The target is a CDGSH iron-sulfur domain-containing protein from Sphingobacteriaceae. Its site consists mostly of loops, with some strand residues, and mixes charged and polar side chains with a few hydrophobic ones.

Target sequence: MATTKLTINNNGSVKIDGDFEIVDAQGNVYGLQGRTVVSICRCGLSANKPFCDGAHKGHFEHNAVAFDLPPKKV

The binder is an antibody Fv that starts as: VH: QVQLQESGGGLVQPRGSLKLSCAASGFTFSDYEMNWVRQAPGKGLEWVARIDPSRVSYATYYADSVRDRFTISRDDSQSMLYLQMNNLKTEDTGIYYCVRPDYFEETYYWGQGTTLTVSS VL: DIQLTQSPSSLAVSAGEKVTMNCKSSQNLQDTKDGDDDLAWYRQKPGQSPKLLIYWISKRASGVPDRFTGSGSGTDFTLTISSVQAEDLAVYYCKQDDVKWTFGGGTKLEIK

Predicted structure:
């Protein structure tokens, strides 16, 4: 059972819901200020990267349908 | 604090024109999508128009009921939002609100509204 | 475009009673193409601008009391007020915010 759920929204963000940390490439933690749900930009247009600010609306297209990754190589 | 102040409402005859303004303060205006929402007397809310920030080329969107008659625009240097309304109809009567969504904070900032009356 | 239909159009209850109001969308909101396209509920008290109560179907906005509960999925959504208070006199709107915003027609709540 996953304790944190990531939802890939059509034409939009990754919504992260649960108990998690977000870090930059140097390992520094983004301050979430008690938030348990955040949205991560997938469109590249947010003025608040990496967080979604709604800029994707009307400017980003992806029909997100879940699928299985290929089997891992042994 | 975020503040939005609409102005420019008044009494206009049918087929007339009027320009509404919204003065914004307390945030970096150029970063935000801006909207107009209206409410006819005794009726519900109706979204009117949206204008995006410059980073998405000031894209504009309109409700079908106002397309080709209304033009949304903005002046980022003065932190002003505008709605130019042409060929006004009695159905356009109502209170017009300037609205700034904040999709990160999941909140919406509303002005107090300005009243347009279209009457013969 | 998405249409939102609210019911009932109005209702009157006594203080302390439970109220349920409904919003039905013309399309399954989980299947829309405009991402982050969640249902919200607004309250508009007489003479005031609308105020956000619920976003993402069931999350309460800051400062909103626990008596307000949002629920639903797909096309059918509900706002419940578990114990109505006098200050809850208002019109309640559901809203979806894709590229274009859509509001429901509203449900007027009166306190007897």

Numbering is sequential along each chain. Binder residues are marked heavy or light, and all others belong to the target. All structures, and all verdicts on whether binding rises, falls or holds, are computed rather than measured. Each mutant is compared with the parent sequence, the best design up to that point.

Can you say whether heavy V56L/Y108F hurts or helps binding?

Prediction: It helps, and both substitutions are kept. In CDR-H2, heavy Val56 rests against the target's Leu45 and His59. Leucine, one carbon larger, also reaches Ala55 and plausibly fills this patch better. Heavy position 108 makes no lasting contact in either form, though its share of the gain cannot be separated.

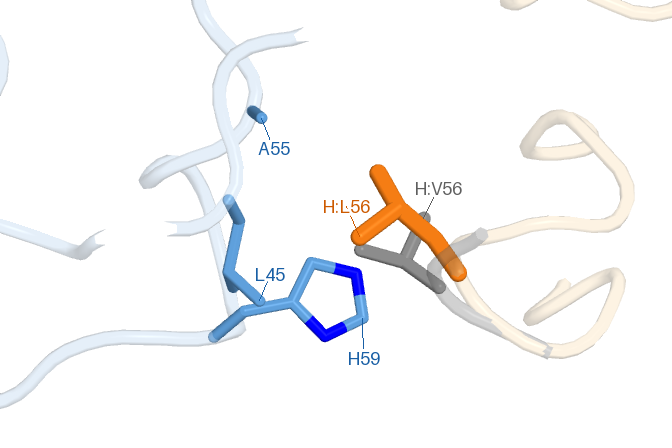
Heavy V56L, with the old side chain gray, the new one orange, and target Leu45, Ala55 and His59 blue. The close-ups each come from a single predicted structure, whose polar contacts are dashed; a bond that most other predictions lack is treated as absent in the text.

What is your verdict on heavy Y103E with light D98W: a help, a hindrance, or neither?

Prediction: A hindrance, so the parent sequence stays. Heavy Tyr103 in CDR-H3 lies across Asp53, Gly54 and Lys57. Glutamate forms a salt bridge with Lys57 but brings a possibly unfavorable negative charge beside Asp53. Light Asp98 only grazes Lys57, whereas tryptophan meets Asn11, His56 and Lys57, without rescuing the pair.

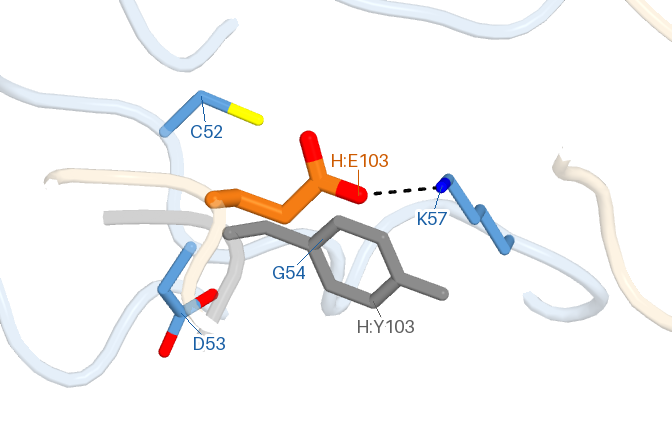
Heavy Y103E beside target Cys52, Asp53, Gly54 and Lys57.

Would light G35Y/K59R strengthen the binder's grip?

Prediction: Yes, it strengthens binding, and both are carried forward. At light position 59 in CDR-L2, arginine keeps lysine's contact with Val37 and adds a salt bridge to Asp17, a likely contributor. Light position 35 merely brushes Asn9 and Asn10 as either glycine or tyrosine.

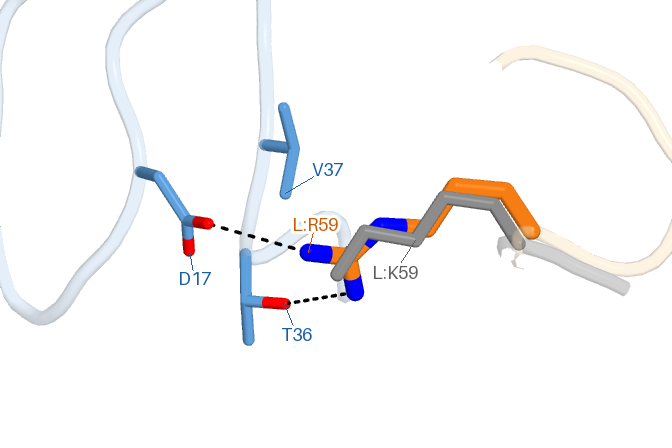
Light K59R with target Asp17, Thr36 and Val37.

Would you expect heavy R50W with light Y35Q to destabilise the complex?

Prediction: Yes, severely, and the mutant is dropped. Heavy Arg50 in CDR-H2 hydrogen-bonds to the backbone of Lys57. Tryptophan still touches that residue but loses the bond, and its bulk may disturb neighbouring packing. Light Gln35 gains a hydrogen bond to Asn10 that tyrosine lacks, apparently too little to compensate.

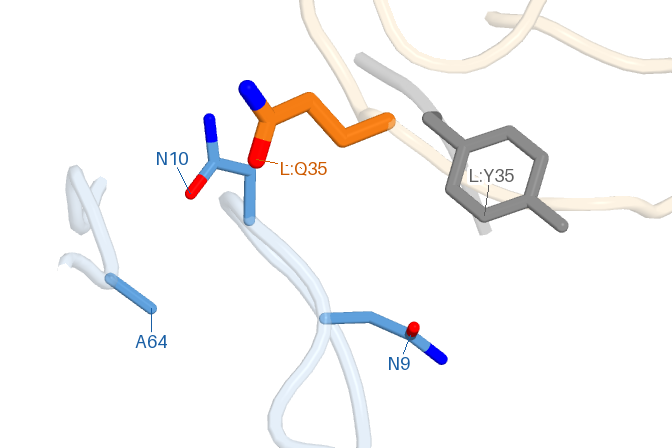
Light Y35Q near target Asn9, Asn10 and Ala64.

Does light D38G/I57T make this a weaker binder?

Prediction: No, binding is about unchanged, and the parent sequence is retained. Glycine removes the salt bridge from light Asp38 to Lys57, while light position 57 stays off the target. New hydrogen bonds from light Asp36 to Asn9 and Ser13 may offset the loss.

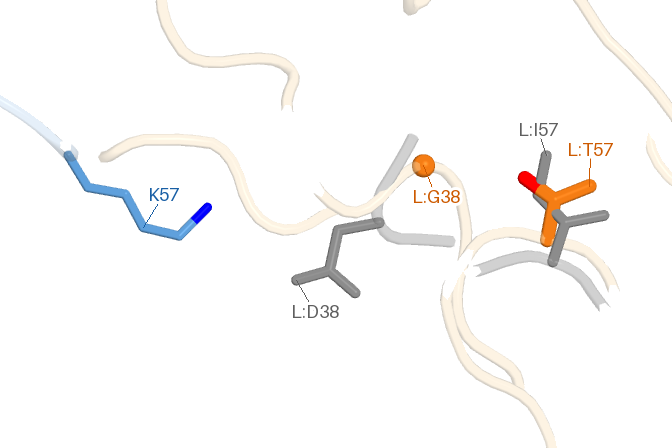
Light D38G/I57T with target Lys57.

Does heavy R50S/Y103K with light D34E hurt or help binding?

Prediction: It hurts, and none is kept. Heavy Ser50 gives up arginine's hold on Lys57. Heavy Lys103 touches Asn48 and Asp53 but abandons tyrosine's contacts with Gly54 and Lys57, and light Glu34 loses aspartate's hydrogen bond to Asn11. Any of these losses could contribute.

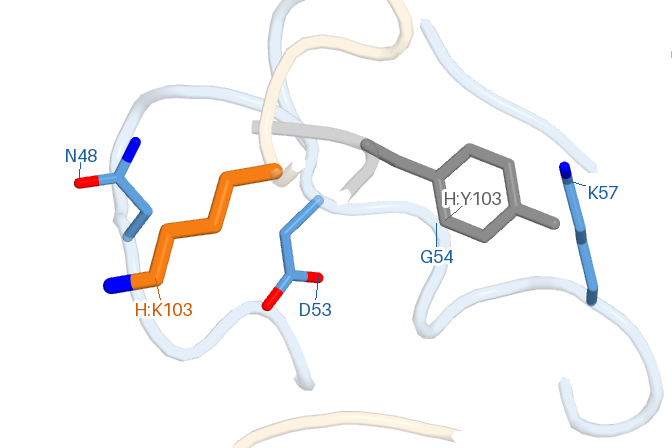
Heavy Y103K among target Asn48, Asp53, Gly54 and Lys57.

Is heavy E105L/E106Q with light Q30F a help, a hindrance, or neither?

Prediction: A help, and all three join the parent sequence. None of these positions contacts the target consistently before or after, so direct contacts do not explain the gain. Removing two negative charges from CDR-H3 might suit a loop that sits near Asp53.

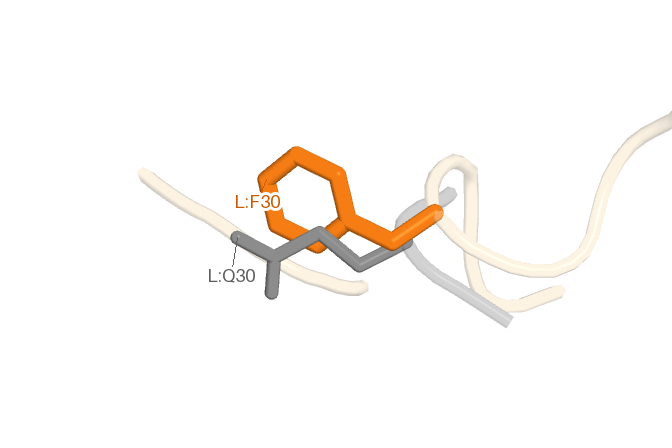
Light Q30F, with no target residue close enough to draw.

Would heavy L56F/Y103V tighten the hold on the target?

Prediction: No, it weakens the hold greatly and is discarded. In the parent sequence, heavy Leu56 covers Leu45, Ala55 and His59, and heavy Tyr103 covers Asp53, Gly54 and Lys57. The mutant cannot be placed reliably on the target, so its contacts are unknown. Phenylalanine may crowd the first patch, or valine may be too short for the second.

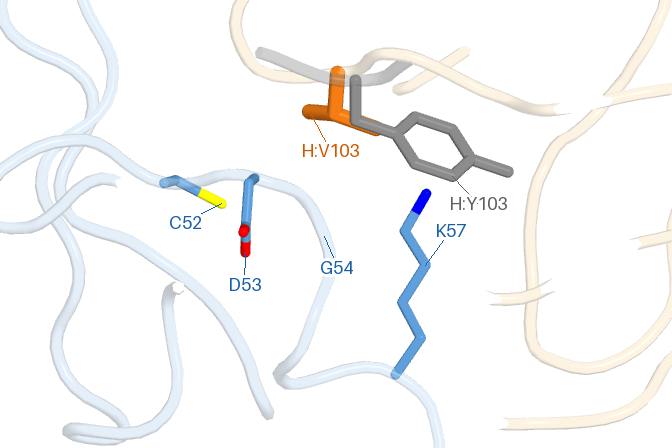
Heavy Y103V with target Cys52, Asp53, Gly54 and Lys57.

Is heavy R55F with light D37W likely to destabilise the complex?

Prediction: Yes, so the parent sequence stands. Heavy Arg55 in CDR-H2 pairs with Asp53 and hydrogen-bonds to the Leu45 backbone. Phenylalanine can do neither and leans on Ala55 instead. Light Trp37 reaches Thr7 and Lys15 where aspartate has no stable contact, but this packing seems not to repay the lost polar bonds.

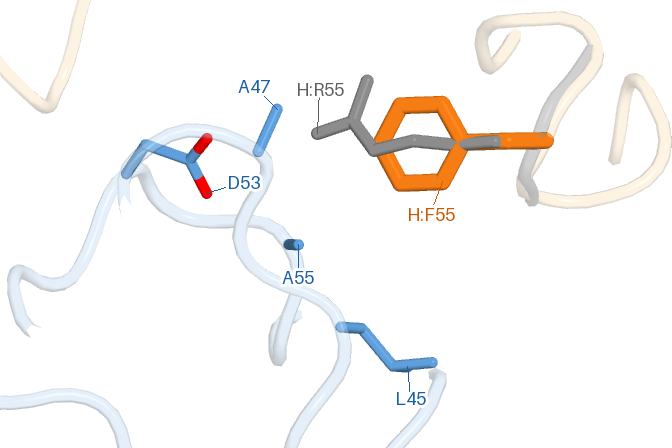
Heavy R55F beside target Leu45, Ala47, Asp53 and Ala55.

Does heavy F104S with light Y35L weaken the binder?

Prediction: Yes, and neither is adopted. Heavy Phe104 in CDR-H3 nestles against Asn48, Phe51 and Asp53, whereas serine offers only a hydrogen bond to Asn48. Light position 35 remains at the fringe, making the lost aromatic packing the likelier cause.

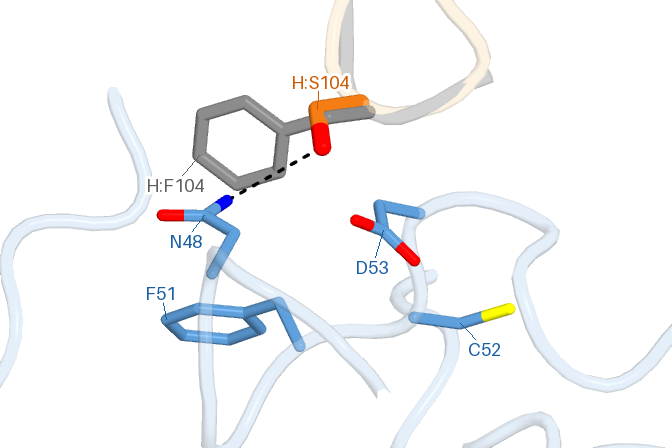
Heavy F104S with target Asn48, Phe51, Cys52 and Asp53.

Can you tell whether heavy R55I with light D38W hurts or helps?

Prediction: It hurts, and the mutant is set aside. Heavy Ile55 loses arginine's bonds to Asp53 and Leu45 and finds no replacement. Light Trp38 lies against Asn9 and Lys15, where aspartate only skims Lys15. Again, added bulk in CDR-L1 appears not to make up for the arginine.

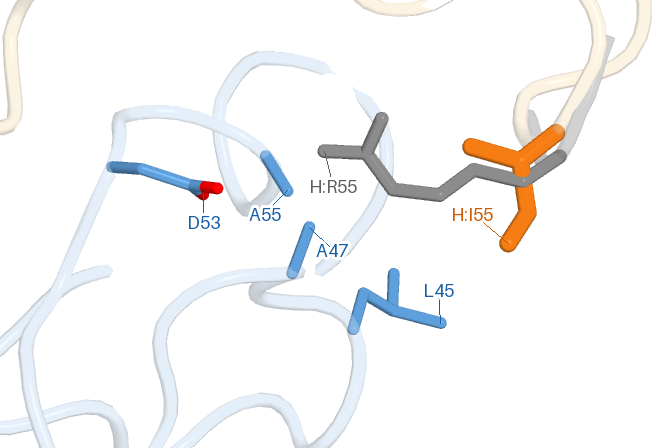
Heavy R55I near target Leu45, Ala47, Asp53 and Ala55.

How would you judge heavy L56V with light F30L/Y35G: help, hindrance, or neither?

Prediction: A hindrance, leaving the parent sequence in place. Returning to heavy Val56 forfeits the Ala55 contact, consistent with leucine fitting better. Light Gly35 makes a backbone hydrogen bond with Asn10, which light Leu30 just grazes. With three substitutions together, the blame cannot be assigned to one.

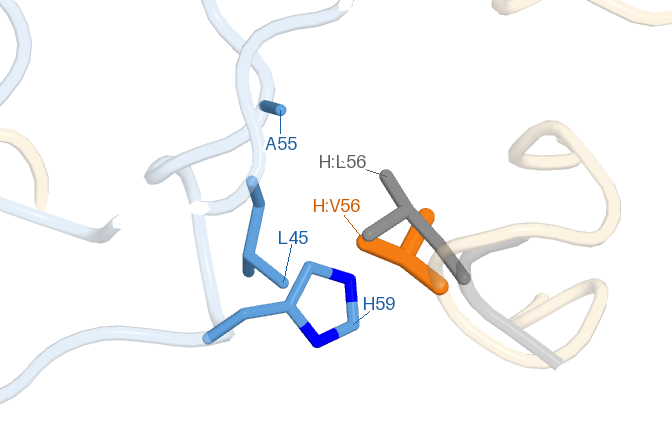
Heavy L56V against target Leu45, Ala55 and His59.

Would heavy E33Q/T107V strengthen the grip?

Prediction: Yes, and this becomes the parent sequence. Neither heavy position 33 in CDR-H1 nor heavy position 107 in CDR-H3 engages the target in either form. Elsewhere, light Lys33 gains contact with Asn63. The contacts leave the cause unclear, although an indirect effect of charge or loop shape is possible.

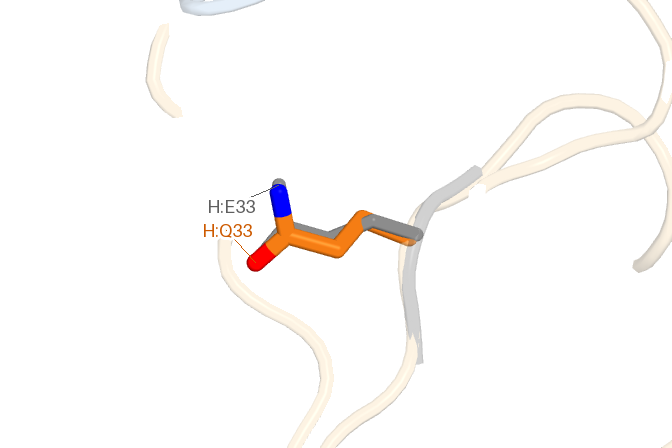
Heavy E33Q, with no target residue near enough to show.

Would you expect heavy F104Q with light D36W to make the complex less stable?

Prediction: Yes, it is likely destabilised, and both are left out. Heavy Gln104 still touches Asn48 and Asp53 and adds a hydrogen bond to Asn48, but loses Phe51, suggesting that contact between the aromatic rings matters. Light Trp36 keeps aspartate's packing against Asn9, adds a hydrogen bond there and reaches His56, while light Asp37 loses its salt bridge to Lys15.

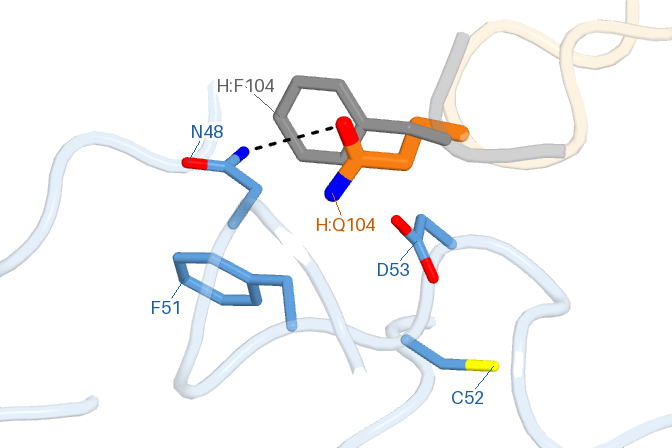
Heavy F104Q beside target Asn48, Phe51, Cys52 and Asp53.

Does heavy R55P with light D37G/D38G make a weaker binder?

Prediction: Yes, weaker, and it is not carried forward. The substitutions remove salt bridges from heavy Arg55 to Asp53, light Asp37 to Lys15, and light Asp38 to Lys57. The replacements make little or no contact, and proline and glycine may also alter the loops' shapes.

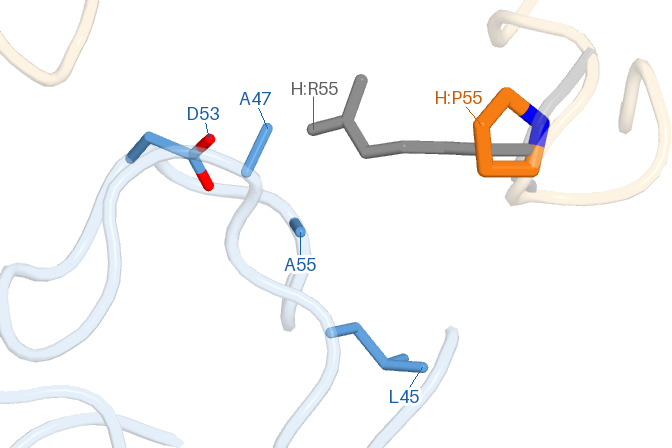
Heavy R55P with target Leu45, Ala47, Asp53 and Ala55.

The best design overall carries heavy E33Q/V56L/E105L/E106Q/T107V/Y108F and light Q30F/G35Y/K59R, and is predicted to bind far better than the starting antibody.

Final sequence: VH: QVQLQESGGGLVQPRGSLKLSCAASGFTFSDYQMNWVRQAPGKGLEWVARIDPSRLSYATYYADSVRDRFTISRDDSQSMLYLQMNNLKTEDTGIYYCVRPDYFLQVFYWGQGTTLTVSS VL: DIQLTQSPSSLAVSAGEKVTMNCKSSQNLFDTKDYDDDLAWYRQKPGQSPKLLIYWISRRASGVPDRFTGSGSGTDFTLTISSVQAEDLAVYYCKQDDVKWTFGGGTKLEIK

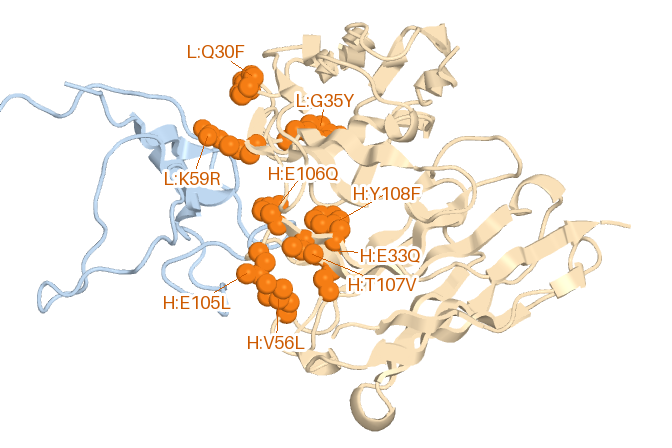
The final complex, with the target pale blue, the binder pale orange, and side chains that differ from the start as orange spheres.

The predictions favor a binder that combines matched charges with a few well-fitted nonpolar side chains. In CDR-H2, they favor heavy Arg50 bonding to the Lys57 backbone, heavy Arg55 pairing with Asp53, and a medium-sized aliphatic residue, heavy Leu56, over Leu45, Ala55 and His59. In CDR-H3, they favor aromatics: heavy Tyr103 across Asp53, Gly54 and Lys57, and heavy Phe104 against Phe51.

The modelled light chain supplies complementary charges, with light Arg59 facing Asp17, light Asp37 facing Lys15, and light Asp97 and the apparently dispensable light Asp38 facing Lys57. Heavy Asp52, bonding to His59, and light Trp56, covering Lys15, Val37 and Ser39, also belong to the interface, though neither is varied.

Because every mutant combines substitutions, these preferences are inferences. They suggest trying neutral residues in place of heavy-chain glutamates that lack a partner. They argue against replacing the two CDR-H2 arginines at the interface, trading the contacting CDR-H3 aromatics for small, polar or charged residues, or relying on extra light-chain tryptophans to recover what those changes lose.